# Nanobody design against a Prevotellaceae PD-(D/E)XK nuclease domain-containing protein

This site on a Prevotellaceae PD-(D/E)XK nuclease domain-containing protein mixes greasy side chains with charges and exposed backbone. A binder must cover the greasy parts while replacing the hydrogen bonds that polar groups lose when water leaves.

Target: MTDSYIVELKYCKSNTSDSQVQQLFRDAAAQVSRYAESNMVKELVKTTILHKLVVVYRGVDMVLCEELLEQ

Starting nanobody: QVQLVESGGGLVQAGGSLRLSCAASGYTSALQVMGWFRQAPGKEREGVAAMFTVVGFGLYADSVKGRFTISRDKGKNTVYLQMDSLKPEDTATYYCAAEDFANGGGGRQHWGQGTQVTVSS

All structures and binding changes here come from computational modelling, not measurement. Numbering runs sequentially along each chain, and residues belong to the nanobody unless marked as the target's. Each variant is built on and compared with the incumbent, the best design so far, which stays unless a replacement is stated.

1. Glu99 in CDR3 hydrogen-bonds to target Ser38 and the Asn39 and Met40 backbone, Phe101 rests on target Arg34, and Gly106 grazes target Glu37. What is the binding outcome of Glu99Val/Phe101Glu/Gly106Ala? Result: A predicted reduction, with no reliable pose. Valine cannot make glutamate's hydrogen bonds, which probably contributes.

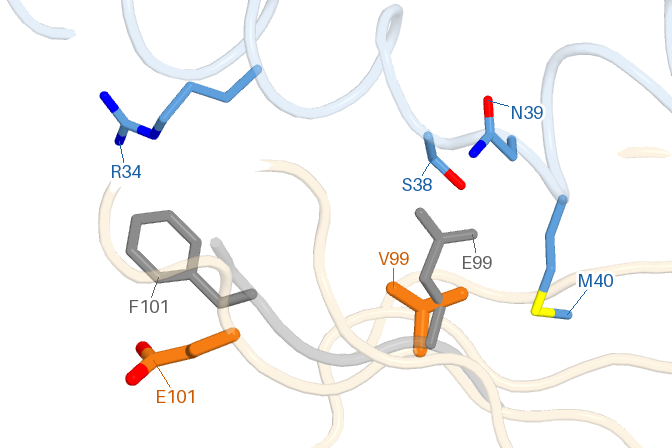
Glu99Val/Phe101Glu overlaid on the incumbent's pose, with old side chains gray, new ones orange, and target Arg34, Ser38, Asn39 and Met40 blue. Dashes in these pictures mark polar contacts in a single prediction; the text goes by what most predictions agree on, which may be fewer bonds.

2. Phe57 in CDR2 lies against target Ile6 and Val7, Ala102 has no steady partner, and Gln109 touches target Met40. Would Phe57Asn/Ala102Leu/Gln109Asp hurt binding? Result: No, little effect is predicted. Asn57 hydrogen-bonds to the target's Tyr5 and Val7 backbone, while Asp109 hardly reaches target Met40. Gains and losses may cancel.

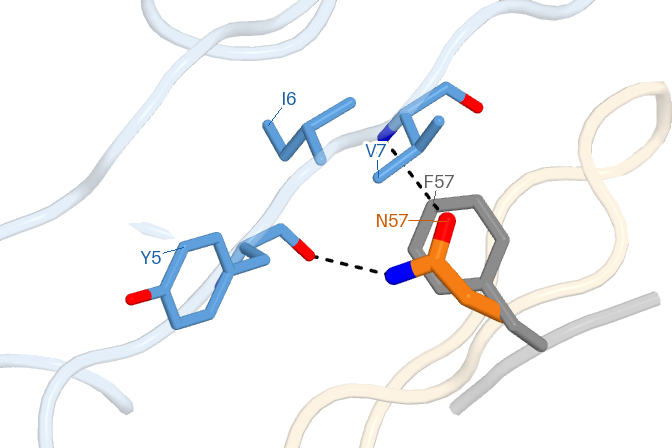
Phe57Asn beside target Tyr5, Ile6 and Val7.

3. Met34 and Gly35 in CDR1 skim target Met40, and Phe101 meets target Arg34. Is Met34Phe/Gly35Arg/Phe101Met bad news for binding? Result: Yes, the prediction worsens. No dependable pose emerges, perhaps because arginine brings bulk and charge beside a greasy methionine.

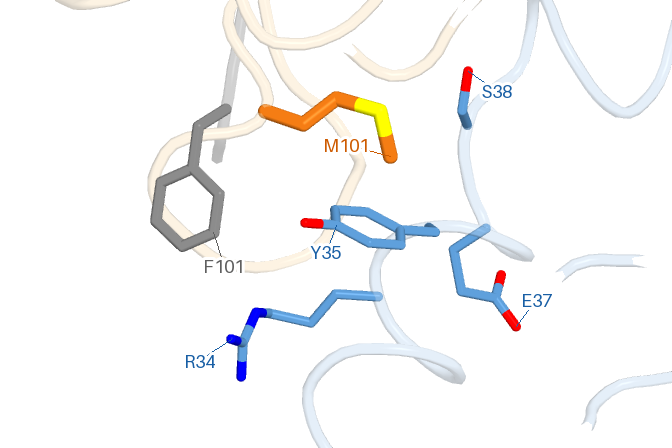
Phe101Met overlaid on the incumbent's pose near target Arg34 and Tyr35.

4. Phe52 in CDR2 nestles among target Ile6, Tyr35 and Val41, Phe57 covers target Ile6 and Val7, and Gly106 brushes target Glu37. What comes of Phe52Tyr/Phe57Ile/Gly106Arg? Result: Weaker predicted binding, with placement uncertain. Tyrosine's hydroxyl may suit that hydrophobic patch poorly.

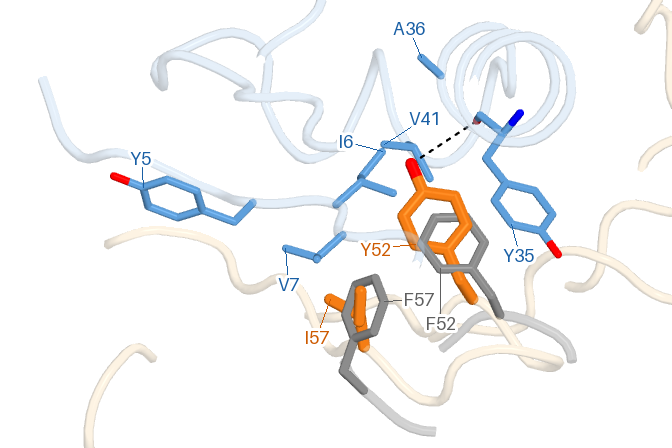
Phe52Tyr/Phe57Ile near target Ile6, Val7, Tyr35 and Val41.

5. Val33 in CDR1 contacts target Met40, Ala50 just reaches target Leu44, and Phe101 leans on target Arg34. Would Val33Tyr/Ala50Ile/Phe101Tyr weaken binding? Result: Yes, it is predicted to hurt. The model finds no convincing arrangement, possibly because the larger side chains crowd the interface.

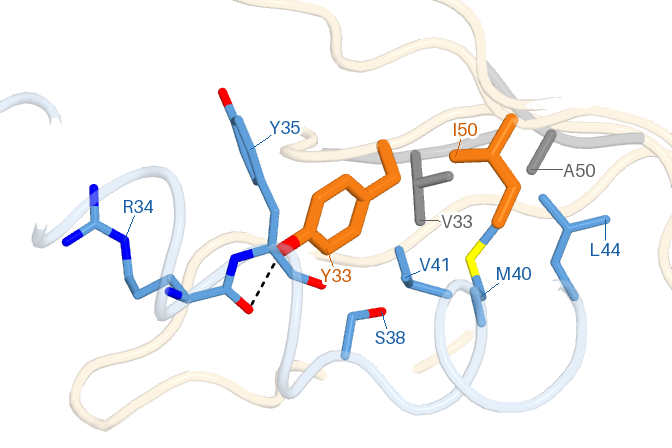
Val33Tyr/Ala50Ile near target Met40, Val41 and Leu44.

6. Gln32 in CDR1 grazes target Arg34 and Tyr35, and Phe101 rests on that arginine. Is Gln32Asp/Phe101Leu bad news? Result: No, it is predicted good news, and this becomes the incumbent. Asp32 forms a salt bridge with target Arg34, Leu101 fits against target Arg34, Tyr35 and Ser38, and framework Asp62 gains target Met1 and Thr2. Charge pairing and a closer fit may both help.

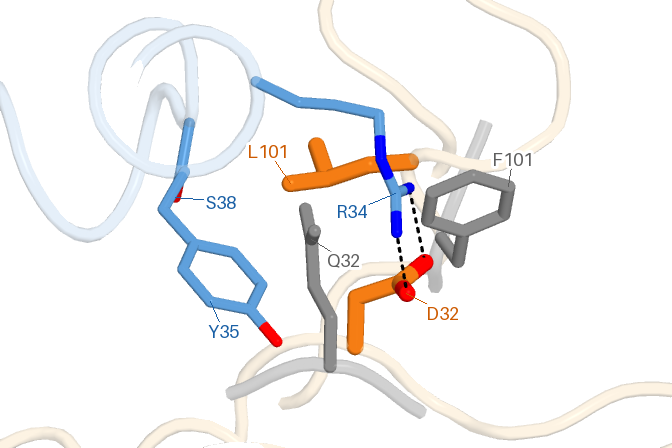
Gln32Asp/Phe101Leu with target Arg34, Tyr35 and Ser38.

7. Val33 touches target Met40, Glu99 bonds to target Ser38 and the following backbone, and Gln109 skims target Asn39 and Met40. What is the outcome of Val33Leu/Glu99Thr/Gln109Leu? Result: A large predicted reduction, without a trustworthy pose. Threonine is polar but probably too short to replace glutamate.

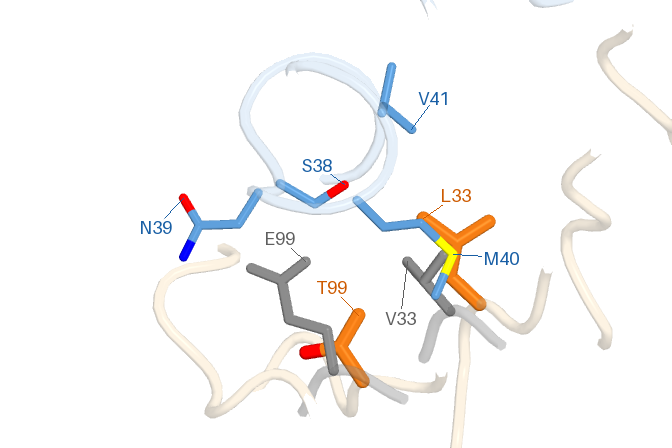
Val33Leu/Glu99Thr beside target Ser38, Asn39 and Met40.

8. Val33 meets target Met40, Phe52 covers target Ile6, Tyr35 and Val41, and Leu101 lines target Arg34, Tyr35 and Ser38. Would Val33Ile/Phe52Met/Leu101Asp hurt? Result: Yes, binding is expected to weaken. Ile33 adds target Tyr35, but Met52 keeps only that tyrosine and Asp101 has no steady partner. The Asp32 salt bridge and Asp62 contacts also go. Reduced hydrophobic coverage is a plausible cause.

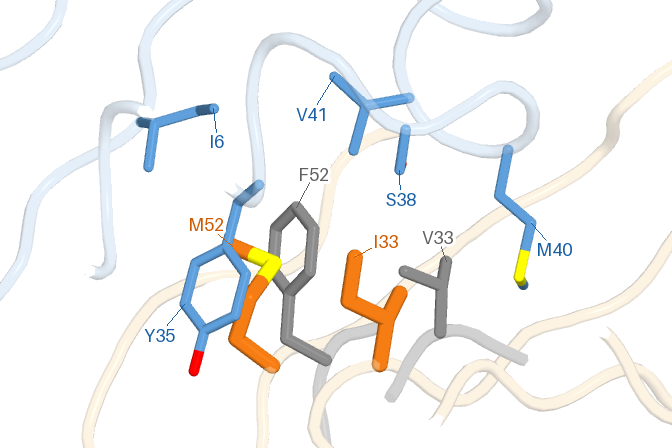
Val33Ile/Phe52Met among target Ile6, Tyr35, Met40 and Val41.

9. Met34 brushes target Met40, Phe57 lies on target Val7, and Gly107 makes no lasting contact. Is Met34Tyr/Phe57Asn/Gly107Asn bad for binding? Result: No, the prediction improves, giving a new incumbent. Asn57 hydrogen-bonds to the target's Tyr5 and Val7 backbone, Tyr34 and Asn107 make only glancing contacts, and Val33 eases off target Met40. An amide suits an exposed strand edge, but the same swap appears in variant 2 without net gain, so its companions probably matter.

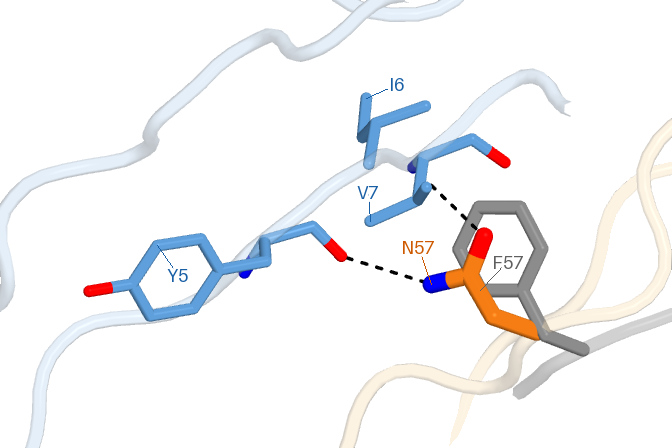
Phe57Asn alongside target Tyr5, Ile6 and Val7.

10. Val55 in CDR2 sits against target Glu8 and Tyr35, and Ala97 in CDR3 against target Met40. What does Val55Phe/Ala97Met do? Result: It reduces predicted binding. Phe55 only grazes target Glu8. Met97, Val33 and Ala50 contact target Met40, but Glu99 and Gln109 lose their packing there, and Arg45 loses its salt bridge to target Glu43. Extra bulk may shift the interface.

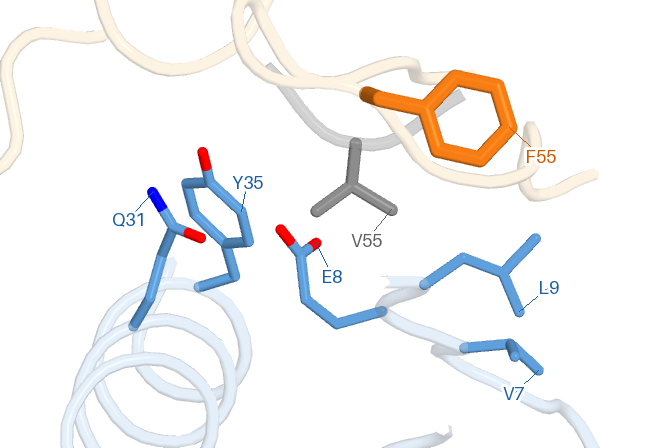
Val55Phe near target Glu8, Gln31 and Tyr35.

11. Val33 lightly touches target Ser38, Met40 and Val41, while Leu59 in CDR2 presses on target Val41. Would Val33Phe/Leu59Tyr hurt binding? Result: Yes, it is predicted to hurt badly. No clear pose is found, suggesting too little room for the added rings.

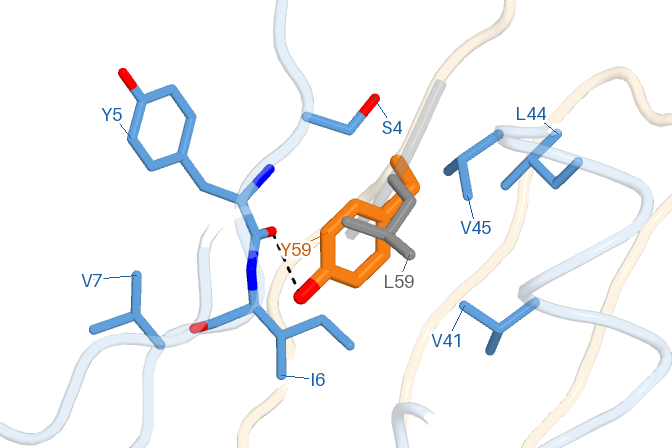
Leu59Tyr near target Ile6, Val41 and Leu44.

12. Glu99 hydrogen-bonds to target Ser38 and the Asn39 and Met40 backbone, and Gln109 flanks that methionine. Is Glu99Asp/Gln109Arg bad news? Result: Yes, predicted binding falls. Asp99 touches target Met40 but loses the hydrogen bonds. Arg109 takes over target Glu43 from Arg45, and Lys65 replaces Asp62 at target Thr2. Aspartate keeps the charge but is one carbon shorter, so reach seems to matter.

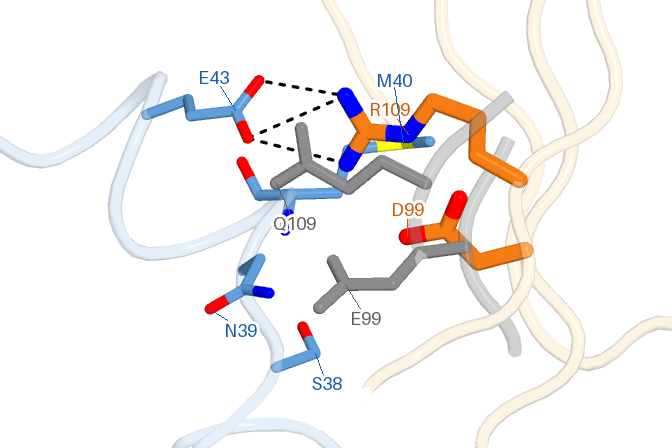
Glu99Asp/Gln109Arg with target Ser38, Asn39, Met40 and Glu43.

13. Ala97 abuts target Met40, Glu99 bonds to target Ser38 through Met40, and Asn107 skims target Glu37 through Asn39. What is the outcome of Ala97Ile/Glu99Ala/Asn107Lys? Result: A steep predicted drop, with no settled placement. Lost hydrogen bonds and crowding by isoleucine could both contribute.

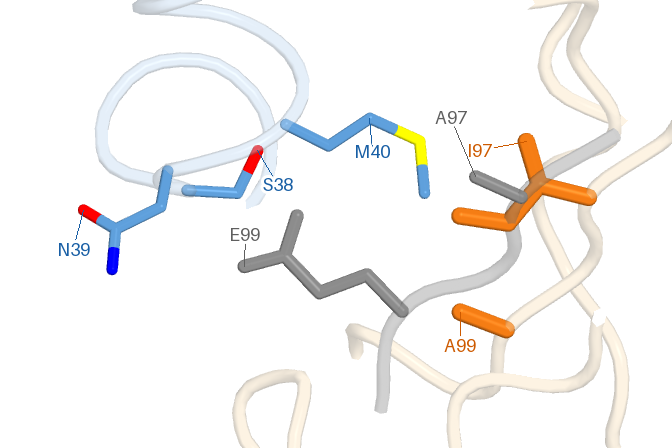
Ala97Ile/Glu99Ala beside target Ser38, Asn39 and Met40.

14. Ala98 grazes target Met40 and Asn107 grazes target Glu37 through Asn39, while Glu99 bonds to target Ser38 through Met40. Would Ala98Met/Glu99Ile/Asn107Arg hurt? Result: Yes, severely in the model, which cannot place the binder reliably. Isoleucine probably leaves the target's backbone amides without a partner.

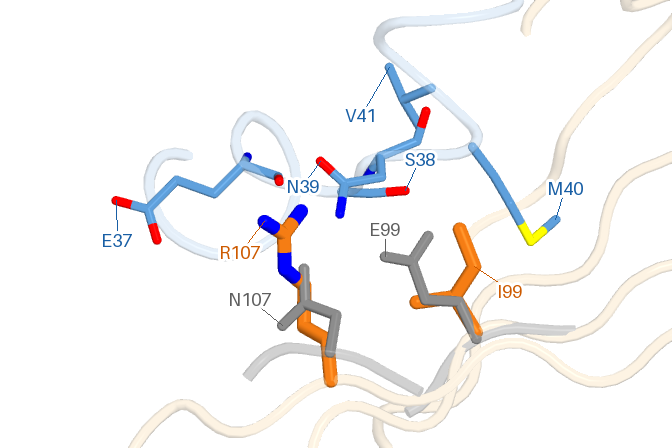
Glu99Ile/Asn107Arg overlaid on the incumbent's pose near target Glu37 through Val41.

15. Val55 contacts target Glu8 and Tyr35, and Glu99 holds target Ser38 through Met40. Is Val55Asn/Glu99Leu bad news? Result: Yes, predicted binding is far worse, and the pose is unresolved. A polar group at a packing position and a greasy one at a hydrogen-bonding position both look mismatched.

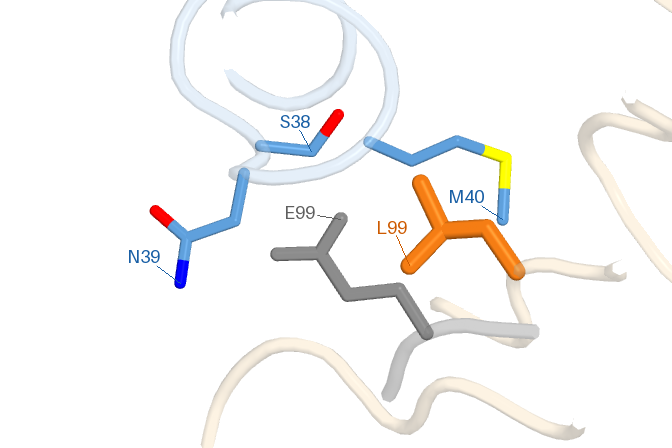
Glu99Leu facing target Ser38, Asn39 and Met40.

16. Asp32 pairs with target Arg34, Phe52 spans target Ile6, Tyr35 and Val41, and Ala97 meets target Met40. What follows from Asp32Trp/Phe52Leu/Ala97Val? Result: A large predicted reduction. Trp32 merely brushes target Tyr35, Leu52 retains only that tyrosine, and Val97 stays on target Met40. Both salt bridges and the Asp62 contacts vanish, apparently outweighing new packing by Leu31 and Val33.

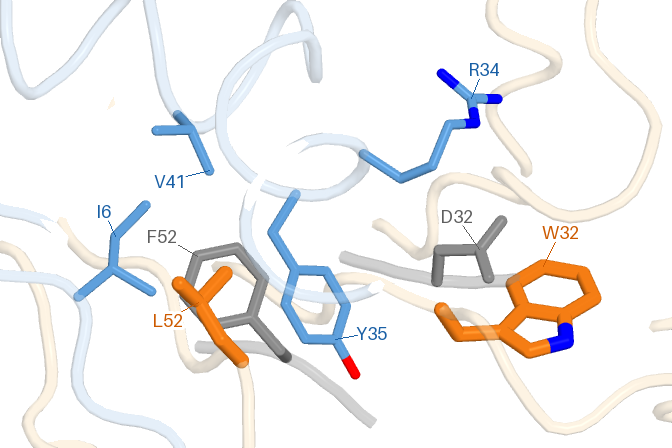
Asp32Trp/Phe52Leu with target Ile6, Arg34, Tyr35 and Val41.

17. In CDR2, Val54 touches target Gln31, Val55 touches target Glu8 and Tyr35, and Gly56 has no regular partner. Would Val54Gly/Val55Ile/Gly56Asp hurt? Result: No, it is predicted to help, and this becomes the incumbent. The Gly54 backbone hydrogen-bonds to target Tyr35, Ile55 keeps valine's partners, and Asn57 adds packing against target Ile6. Glycine's flexibility may let the loop settle closer. The contacts reveal no role for Asp56.

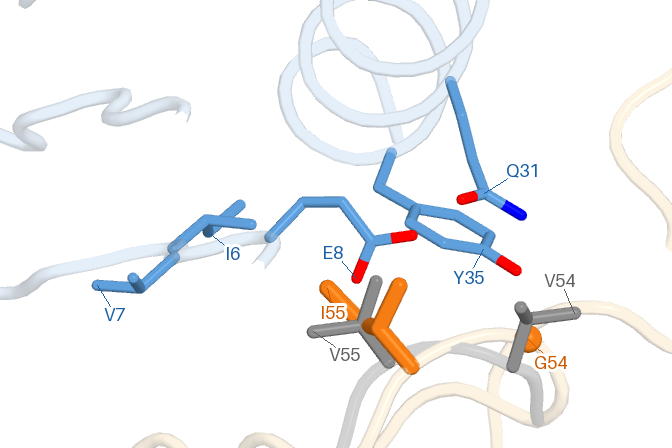
Val54Gly/Val55Ile near target Glu8, Gln31 and Tyr35.

18. Gly35 skims target Met40, Phe52 fits among target Ile6, Tyr35 and Val41, and Thr53 grazes that tyrosine. Is Gly35Trp/Phe52Ser/Thr53Ile bad news? Result: Yes, predicted binding falls sharply, with no credible pose. Serine likely leaves the hydrophobic patch uncovered, while tryptophan may collide with target Met40.

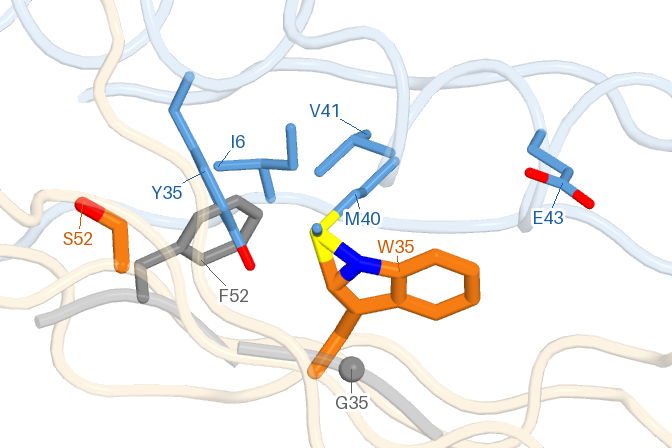
Gly35Trp/Phe52Ser near target Ile6, Tyr35, Met40 and Val41.

The best design overall is variant 17: QVQLVESGGGLVQAGGSLRLSCAASGYTSALDVYGWFRQAPGKEREGVAAMFTGIDNGLYADSVKGRFTISRDKGKNTVYLQMDSLKPEDTATYYCAAEDLANGGGNRQHWGQGTQVTVSS

It carries Gln32Asp/Phe101Leu, Met34Tyr/Phe57Asn/Gly107Asn and Val54Gly/Val55Ile/Gly56Asp. It is predicted to bind far better than the start, with moderate confidence in the modelled interface.

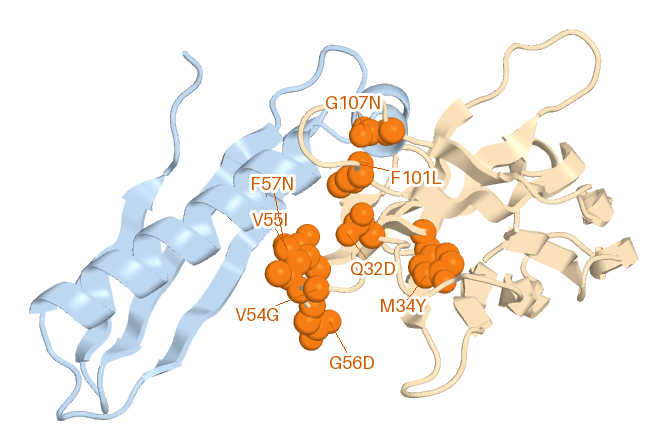
The final complex, with the target pale blue, the binder pale orange, and side chains that differ from the start as orange spheres.

Because swaps always come in groups, what this target wants at any single position is an inference. At the core, the predictions favor glutamate at 99, long enough to hydrogen-bond to target Ser38 and the backbone at the start of the next helix, and phenylalanine at 52 across target Ile6, Tyr35 and Val41. Hydrophobic Leu59 adjoins that patch, while Phe37, small Ala97 and Gln109 surround target Met40.

Around this core, they favor complementary charges, with Asp32 facing target Arg34 and Arg45 facing target Glu43. They also favor aliphatic side chains at 55 and 101 against target Tyr35, glycine at 54, an amide at 57 along the target's strand, and polar contacts from Asp62 and Lys65 to target Thr2. They disfavor shortening Glu99 or making it greasy, replacing Phe52, putting an acid at 101, and adding bulk at 33, 35 or 97, close to target Met40.